# Reading an interface: a small helical binder on a BFN domain

What does a binder meet when it settles on this target, the BFN domain-containing protein from Trueperaceae? Mostly a sheet of strands with greasy side chains facing outward and charged ones scattered among them. Beside the sheet lies a looping stretch near the end of the chain, which offers exposed backbone, acidic groups and aromatic rings. A good partner has to satisfy both regions. The structures and binding effects discussed here are all computed; none has been measured.

Target sequence: MIAASLEDIAVAGDGNQFLALLKTDAGSILPIFIDAFQAISISAGRSGDDPGRPMTHDLILSMIELFGAKIDRIEITDIVEGVYFAMLVIERQGVNFEIDARPSDALAVAVRSQAPILIAEHVVEQNALVDDYGGNAFEA

Starting binder, a 68-residue minibinder: SNVDHLKTKDPRFILAVLAMDYVLEVKNGKISKEEALRRFRRDIRRYAPGASEALIEKILRQLDRLLN

Predicted structure:
Amino acid sequence: MIAASLEDIAVAGDGNQFLALLKTDAGSILPIFIDAFQAISISAGRSGDDPGRPMTHDLILSMIELFGAKIDRIEITDIVEGVYFAMLVIERQGVNFEIDARPSDALAVAVRSQAPILIAEHVVEQNALVDDYGGNAFEA
Amino acid sequence: SNVDHLKTKDPRFILAVLAMDYVLEVKNGKISKEEALRRFRRDIRRYAPGASEALIEKILRQLDRLLN
Repeated sequence: MIAASLEDIAVAGDGNQFLALLKTDAGSILPIFIDAFQAISISAGRSGDDPGRPMTHDLILSMIELFGAKIDRIEITDIVEGVYFAMLVIERQGVNFEIDARPSDALAVAVRSQAPILIAEHVVEQNALVDDYGGNAFEA
Repeated sequence: SNVDHLKTKDPRFILAVLAMDYVLEVKNGKISKEEALRRFRRDIRRYAPGASEALIEKILRQLDRLLN
């Protein structure tokens, strides 16, 4: 597993598609297509602004906390036929539980809980872009 | 252009967005794979002028893989 951070949400295509831009610890970028509603939720969770009402992902976290659990991490585990797979890892009383999730939902939860984001090595190796391998080609 | 809306000016993010726009254009039949790779080579030289030819070719192979 390779550690990463969500650095930005970008518009793609004709303005109707969105990208979550994940930066790996090696400096490569993994762009993941997400839908507009998930882009809004991730952006709201990143800003920390109070929207006045809980969004779906706020409610999910409140339920997890009510049951005495916390988000341990999220994982981007695989890509199959262009579809990314994610895992939400929840800890309760020293035991981990793994829940299959869309990457967009996992990211929305991660930004709110400040949970670590990990990416499977084969996903990074095959799909991440724009690595200079420790050089300075991208420095201004 | 879509890169004008990025919060950052980091060329890695700019090039990643441009690459994914090329993926969409090729899949939608708007440009050929070969044209996408030609355009992306120019983008790499523009946004990463210090990149060696070996690094440019490596980054181009990354886009090529996504286009398959």

How does the starting binder sit? Its helix 1 lies over the strands. The binder's F13, V17, M20 and L24 pack among target residues including L19, L21, I29 and F33, while its R12, P11 and L15 reach the target's F138. Helix 3 covers the loop, with the binder's L55 and K58 on the target's Y133, and Q62 and R65 bonding to target backbone. At the edge, the binder's K30 forms a salt bridge with the target's D14.

This design is the first reference. Each trial edits the current reference, and an edit is carried forward only if the result ranks better.

## Trial 1: L to M at position 55

L55, on the binder's helix 3, packs on the target's D132 and Y133. Methionine is also hydrophobic, but longer and more flexible. Does the swap matter?

Result: hardly. The edit is predicted to be neutral, so the reference stays as it was. M55 packs on the target's Y133 and A137, giving up D132. Trading one hydrophobic side chain for another of similar size probably explains the small effect.

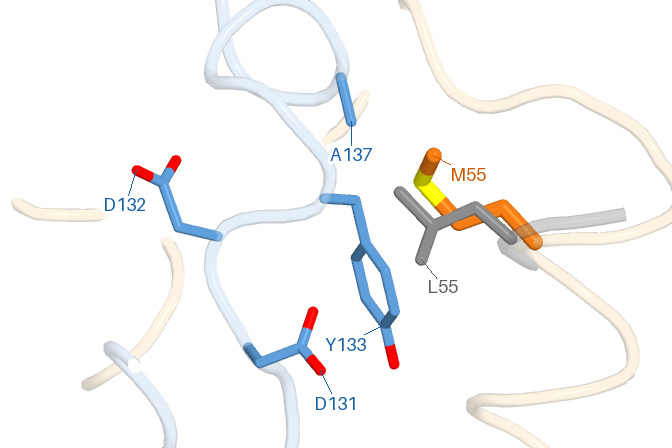
Close-up of L to M at position 55, with the target's D131, D132, Y133 and A137; the old side chain is gray, the new one orange and the target's residues blue. The close-ups each come from a single predicted structure, whose polar contacts are dashed; the text counts only contacts that most of the models share.

## Trial 2: F to I at position 13

On helix 1, the binder's F13 packs on the target's E7, L21, K23 and I29. What happens when the aromatic ring gives way to a smaller, branched side chain?

Result: the variant ranks better and becomes the reference, with I13 carried forward. I13 still packs on the target's E7, L21 and I29, but no longer on K23. Nearby, the binder's D10 now forms a salt bridge with K23. Perhaps the smaller side chain leaves room for that charge pairing while keeping the hydrophobic contact.

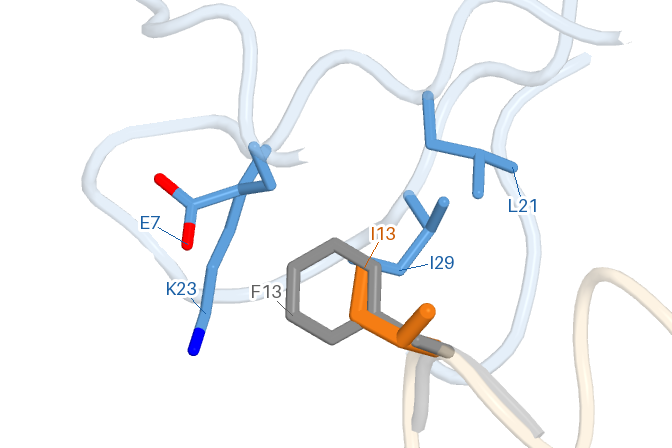
Close-up of F to I at position 13, with the target's E7, L21, K23 and I29.

## Trial 3: P to R at position 49

P49 lies in the loop before helix 3 and has no steady contact with the target. Could a long, positively charged side chain find something useful here?

Result: this one ranks worse, and the reference is unchanged. R49 does gain a backbone-to-backbone hydrogen bond with the target's A137. Meanwhile, the binder's R12 loses its packing on the target's G27 and its hydrogen bond to that residue's backbone. Those losses may outweigh the gain.

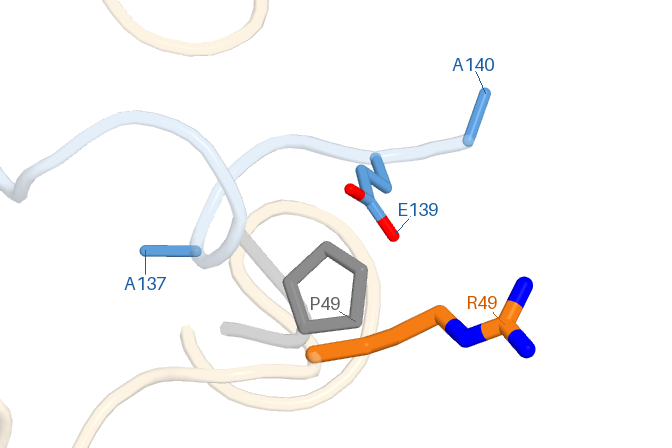
Close-up of P to R at position 49, with the target's A137, E139 and A140.

## Trial 4: D to Y at position 10, L to A at position 24

Two edits arrive together. The binder's D10 forms a salt bridge with the target's K23, though it also sits near the like-charged E7. L24, on helix 1, packs on the target's A12, Q17 and F33. Can the interface accept an aromatic ring at one site and a much smaller side chain at the other?

Result: the pair ranks far worse, and the reference stays. The predicted placement is too uncertain to assign contacts to Y10 or A24. Losing a charge partner and shrinking a hydrophobic contact could both hurt, but the trial cannot separate them.

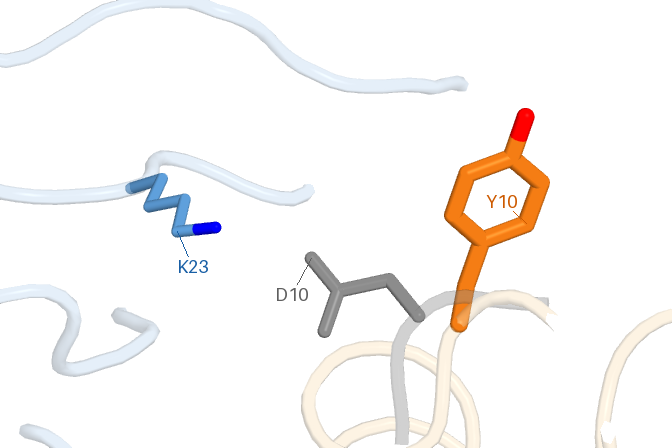
Close-up of D to Y at position 10, the variant laid onto the earlier design's pose, with the target's K23.

## Trial 5: I to E at position 13

I13 now packs on the target's E7, L21 and I29. Would an acidic side chain be at home in that company?

Result: the edit is predicted to be deleterious, and I13 stays in the reference. E13 still packs on the same target residues, yet its negative charge now lies close to the target's E7 and D8. Repulsion between like charges is the likely problem. Contact alone, it seems, is not enough.

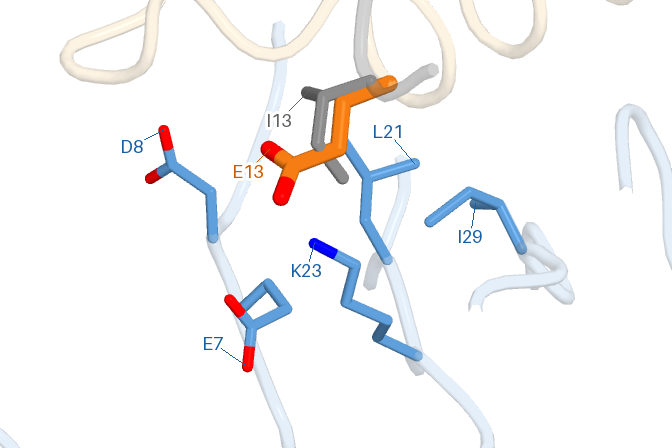
Close-up of I to E at position 13, with the target's E7, D8, L21, K23 and I29.

## Trial 6: R to H at position 12, L to E at position 66

The binder's R12 is busy: its side chain bonds to the backbone of the target's G27 and V130, forms a salt bridge with D132, and packs on G27, I29, V130 and F138. On helix 3, L66 packs on the target's L129. What if both change?

Result: the pair ranks far worse, so neither edit is kept. The binder is modelled in a different place, where H12 meets the target's F67 and R92, and E66 meets L59 and S62. Losing arginine's reach and charge may contribute, but so may placing a charge at position 66.

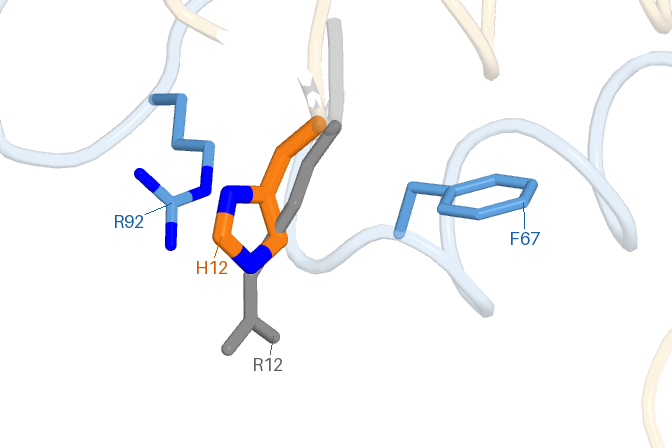
Close-up of R to H at position 12, the old binder laid onto the new pose, with the target's F67 and R92.

## Trial 7: M to W at position 20, L to K at position 55

M20, midway along helix 1, packs on the target's L19, P31 and F33. L55 packs on the target's D132 and Y133. Is there space for a bulky double ring at the first site, and use for a positive charge at the second?

Result: far worse is the predicted ranking, and the reference is untouched. Neither new side chain has a dependable placement. Tryptophan's bulk could be a poor fit for M20's site, but the lysine edit came with it, so the blame cannot be assigned.

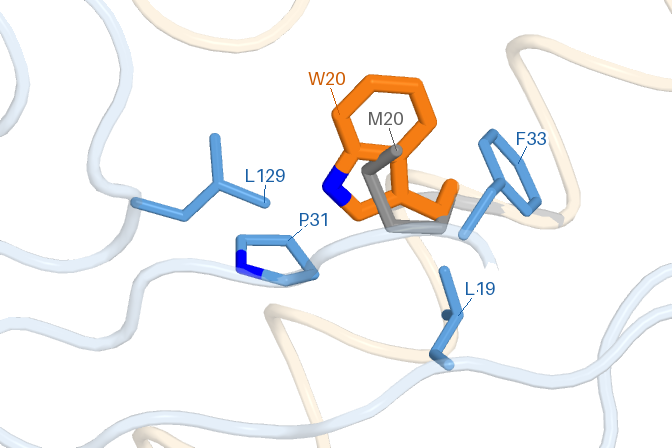
Close-up of M to W at position 20, with the target's L19, P31, F33 and L129.

## Trial 8: V to G at position 17

V17 faces the strands from helix 1 and packs on the target's L21. How much can one modest side chain be worth?

Result: a great deal, by this prediction. The variant ranks far worse, and V17 remains. G17 makes only a marginal contact with the target's L19, and the binder's N2 loses its packing on the target's A12. Glycine has no side chain to fill the space valine occupied, which probably costs hydrophobic contact.

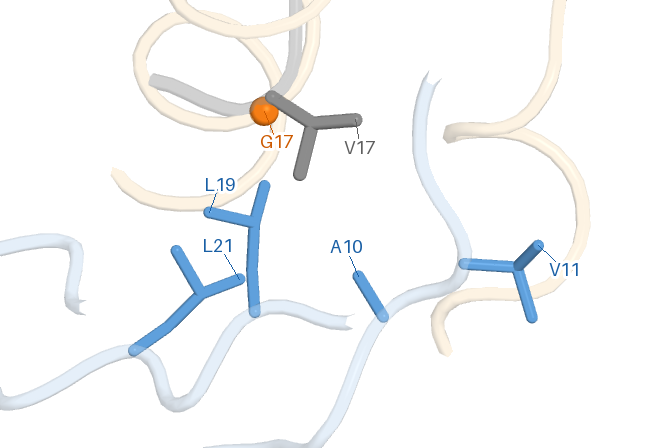
Close-up of V to G at position 17, with the target's A10, V11, L19 and L21.

## Trial 9: R to I at position 12

Position 12 returns, this time alone. R12 combines packing on the target's G27, I29, V130 and F138 with polar bonds to G27, V130 and D132. Is the greasy part of that job enough?

Result: apparently not, since the edit ranks far worse and R12 stays. I12 packs on the target's I29 and L129. Isoleucine's side chain can neither hydrogen-bond nor carry charge, so the loss of arginine's polar contacts is a likely reason.

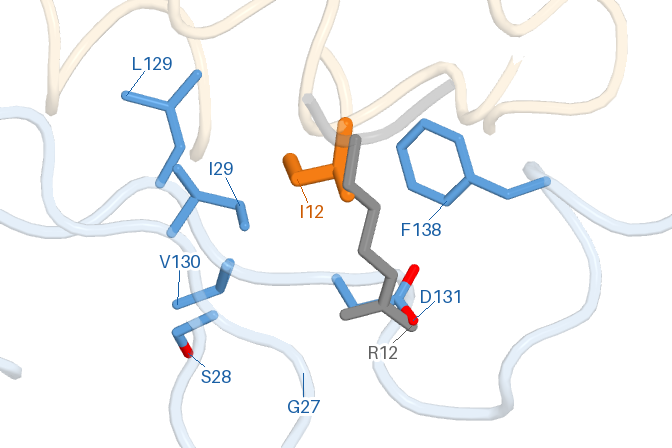
Close-up of R to I at position 12, with the target's G27, S28, I29, L129, V130, D131 and F138.

## Trial 10: M to F at position 20, G to H at position 50

M20 packs on the target's L19, P31 and F33, while the binder's loop residue G50 comes only marginally near the target's A137. Might a single ring suit the first site, with a larger polar residue at the second?

Result: the combination is predicted to be strongly deleterious, leaving the reference in place. No reliable placement emerges for F20 or H50. A rigid ring may fit less well than flexible methionine, but the histidine could equally be responsible.

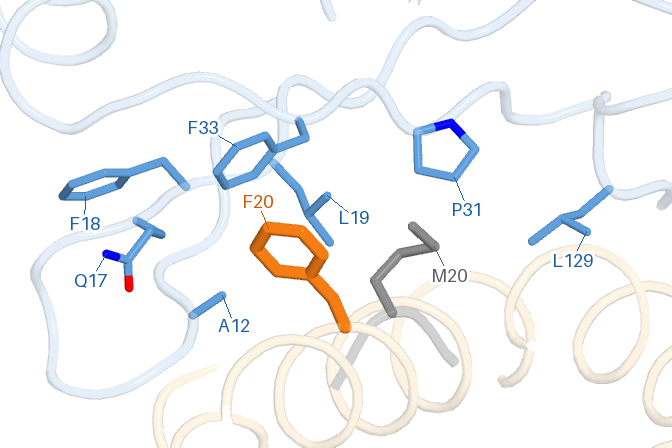
Close-up of M to F at position 20, with the target's A12, Q17, F18, L19, P31, F33 and L129.

## Trial 11: L to R at position 15, L to D at position 63

L15, on helix 1, packs on the target's V130 and F138. L63, on helix 3, only grazes the target's L129. Can opposite charges replace these two leucines?

Result: they rank far worse together, and both leucines stay. The new side chains cannot be placed with confidence. Putting charge where hydrophobic side chains sat is a plausible cause, though the trial does not show which edit matters more.

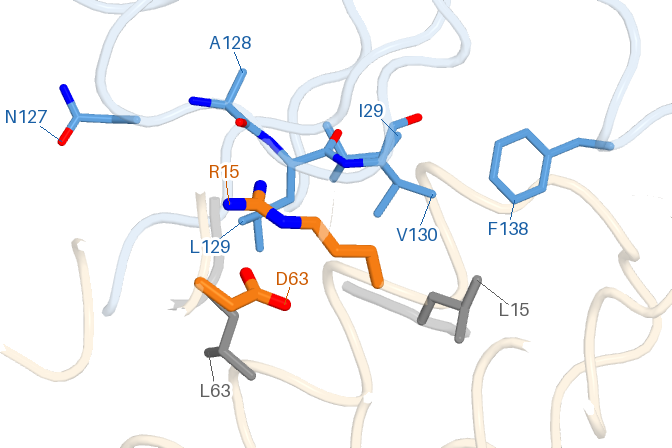
Close-up of L to R at position 15 and L to D at position 63, the variant laid onto the earlier design's pose, with the target's I29, N127, A128, L129, V130 and F138.

## Trial 12: R to Y at position 12

R12 still bonds to the backbone of the target's G27 and V130 and pairs with D132. Tyrosine offers both a ring and a polar group. Is that a fair exchange?

Result: the prediction says no. This variant ranks far worse, and R12 is retained. Y12 has no trustworthy placement, so its contacts remain unknown. Like isoleucine, tyrosine lacks arginine's positive charge, which may be what the site misses.

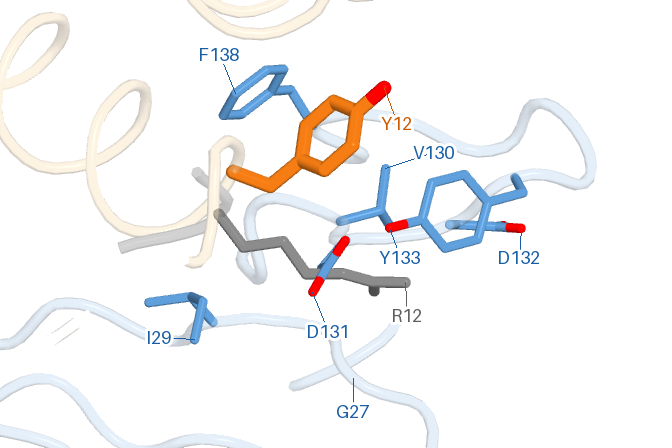
Close-up of R to Y at position 12, with the target's G27, I29, V130, D131, D132, Y133 and F138.

## Trial 13: L to M at position 55

The edit from trial 1 is back, but the reference now carries I13. L55 again packs on the target's D132 and Y133. Should the answer be the same?

Result: it is not. The variant ranks better, and M55 joins I13 in the reference. M55 packs on the same two target residues as L55 did. Elsewhere, the binder's M20 gains packing on the target's L129, and A51 on A137. The contacts at position 55 do not explain the improvement; the changed background may matter.

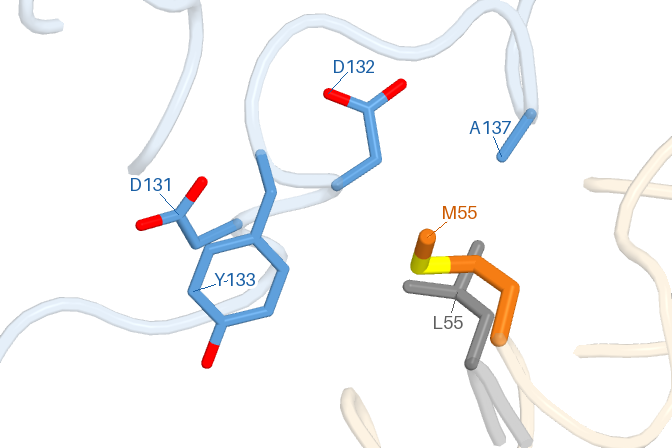
Close-up of L to M at position 55, with the target's D131, D132, Y133 and A137.

## Trial 14: L to N at position 15, L to I at position 66

L15 packs on the target's V130 and F138; L66 packs on its L129. One edit brings in a polar side chain, the other only reshapes a greasy one. How do they fare together?

Result: far worse, so the reference keeps both leucines. N15 hydrogen-bonds to the target's Y133, while I66 has no steady contact. The binder's R12 also loses its salt bridge with the target's D132. Polar asparagine may poorly replace leucine's hydrophobic packing, but the shared trial leaves each edit's effect uncertain.

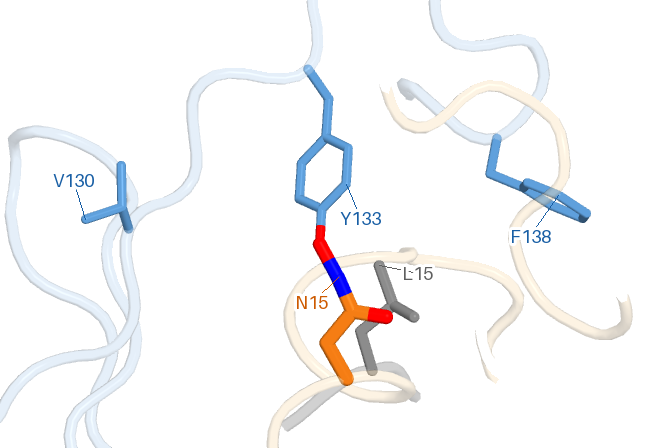
Close-up of L to N at position 15, with the target's V130, Y133 and F138.

## Trial 15: F to N at position 40

F40 belongs to helix 2, away from the target, and has no steady contact with it. Can a residue outside the interface still matter?

Result: yes, according to the prediction. The edit ranks far worse, and F40 stays. N40 does not touch the target either, yet the binder's R12 loses its bonds to the backbone of G27 and V130. Replacing a large hydrophobic side chain with a polar one may disturb the binder itself, though the contacts cannot confirm this.

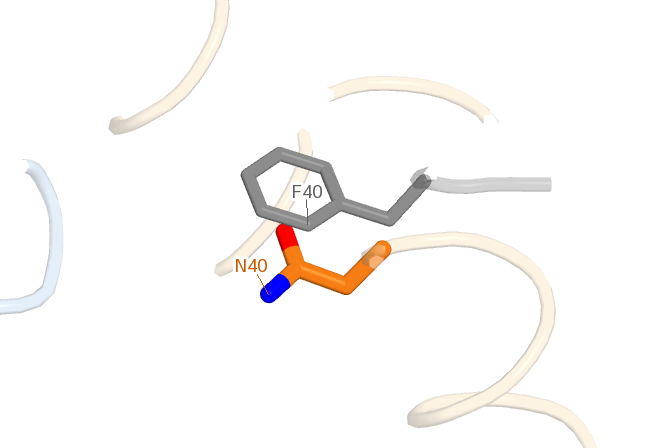
Close-up of F to N at position 40, with no target residue close enough to be drawn.

## Trial 16: I to K at position 59

The binder's I59, on helix 3, packs on the target's F138. The loop nearby is acidic. Would lysine do better?

Result: the variant ranks far worse, and I59 remains. K59 does form a salt bridge with the target's D131 and packs on L129 and Y133. However, R12 loses its bond to the backbone of V130, and M20 its packing on L129. The new charge pair apparently does not make up for what is lost.

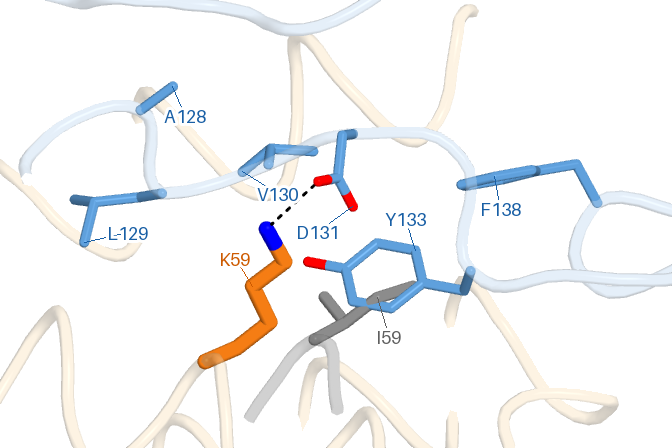
Close-up of I to K at position 59, with the target's A128, L129, V130, D131, Y133 and F138.

## Trial 17: E to A at position 34, F to N at position 40

Both residues lie on helix 2, and neither has a steady target contact. N40 was strongly unfavorable alone. Does removing the acidic side chain at position 34 alongside it alter the picture?

Result: together, the edits rank better, and both A34 and N40 enter the reference. Neither touches the target. Elsewhere, the binder's V17 gains packing on the target's A10, A48 gains packing on A137, and G50 pairs with A137 through backbone. Why the combination succeeds is not clear from these contacts, and E to A was never tried alone.

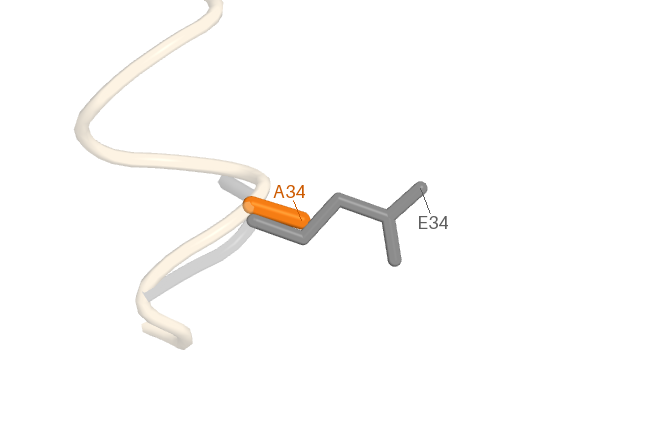
Close-up of E to A at position 34, with no target residue close enough to be drawn.

## The final design

The overall best carries I13, A34, N40 and M55, and is predicted to rank far better than the starting binder.

Final binder sequence: SNVDHLKTKDPRIILAVLAMDYVLEVKNGKISKAEALRRNRRDIRRYAPGASEAMIEKILRQLDRLLN

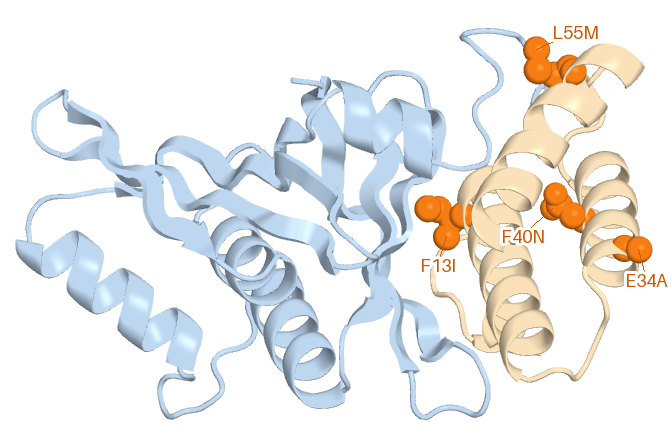
The whole final complex, with the target pale blue, the binder pale orange, and the side chains that differ from the start shown as orange spheres.

## What this target wants from a binder

Where should a designer spend effort? The predictions favor a hydrophobic face on helix 1 against the strands. Isoleucine at position 13 ranks above both phenylalanine and glutamate, so a modest greasy side chain suits it, and negative charge near the target's E7 and D8 is best avoided. Position 17 needs a real side chain: valine is favored over glycine. Methionine at 20 and leucines at 15 and 24 look worth keeping, but their replacements were tested only in pairs, so that advice is tentative.

Position 12 gives the clearest polar lesson. Arginine packs, bonds to target backbone and pairs with D132; isoleucine and tyrosine each rank far worse alone, and histidine does so in a pair.

On helix 3, position 59 favors isoleucine over lysine, despite the acidic loop. Methionine at 55 is neutral or beneficial depending on the background, while lysine there was tested only with another edit. Leucine at 66 is a cautious choice for the same reason. Q62 and R65 bond to target backbone in the final model, but were never varied.

What about residues that do not touch the target? They still deserve care. Proline at 49 is favored over arginine, and asparagine at 40 helps only in the company of alanine at 34. The predictions therefore favor preserving the hydrophobic contacts and R12's polar ones, avoiding charge in greasy sites, and retesting an edit when its background changes.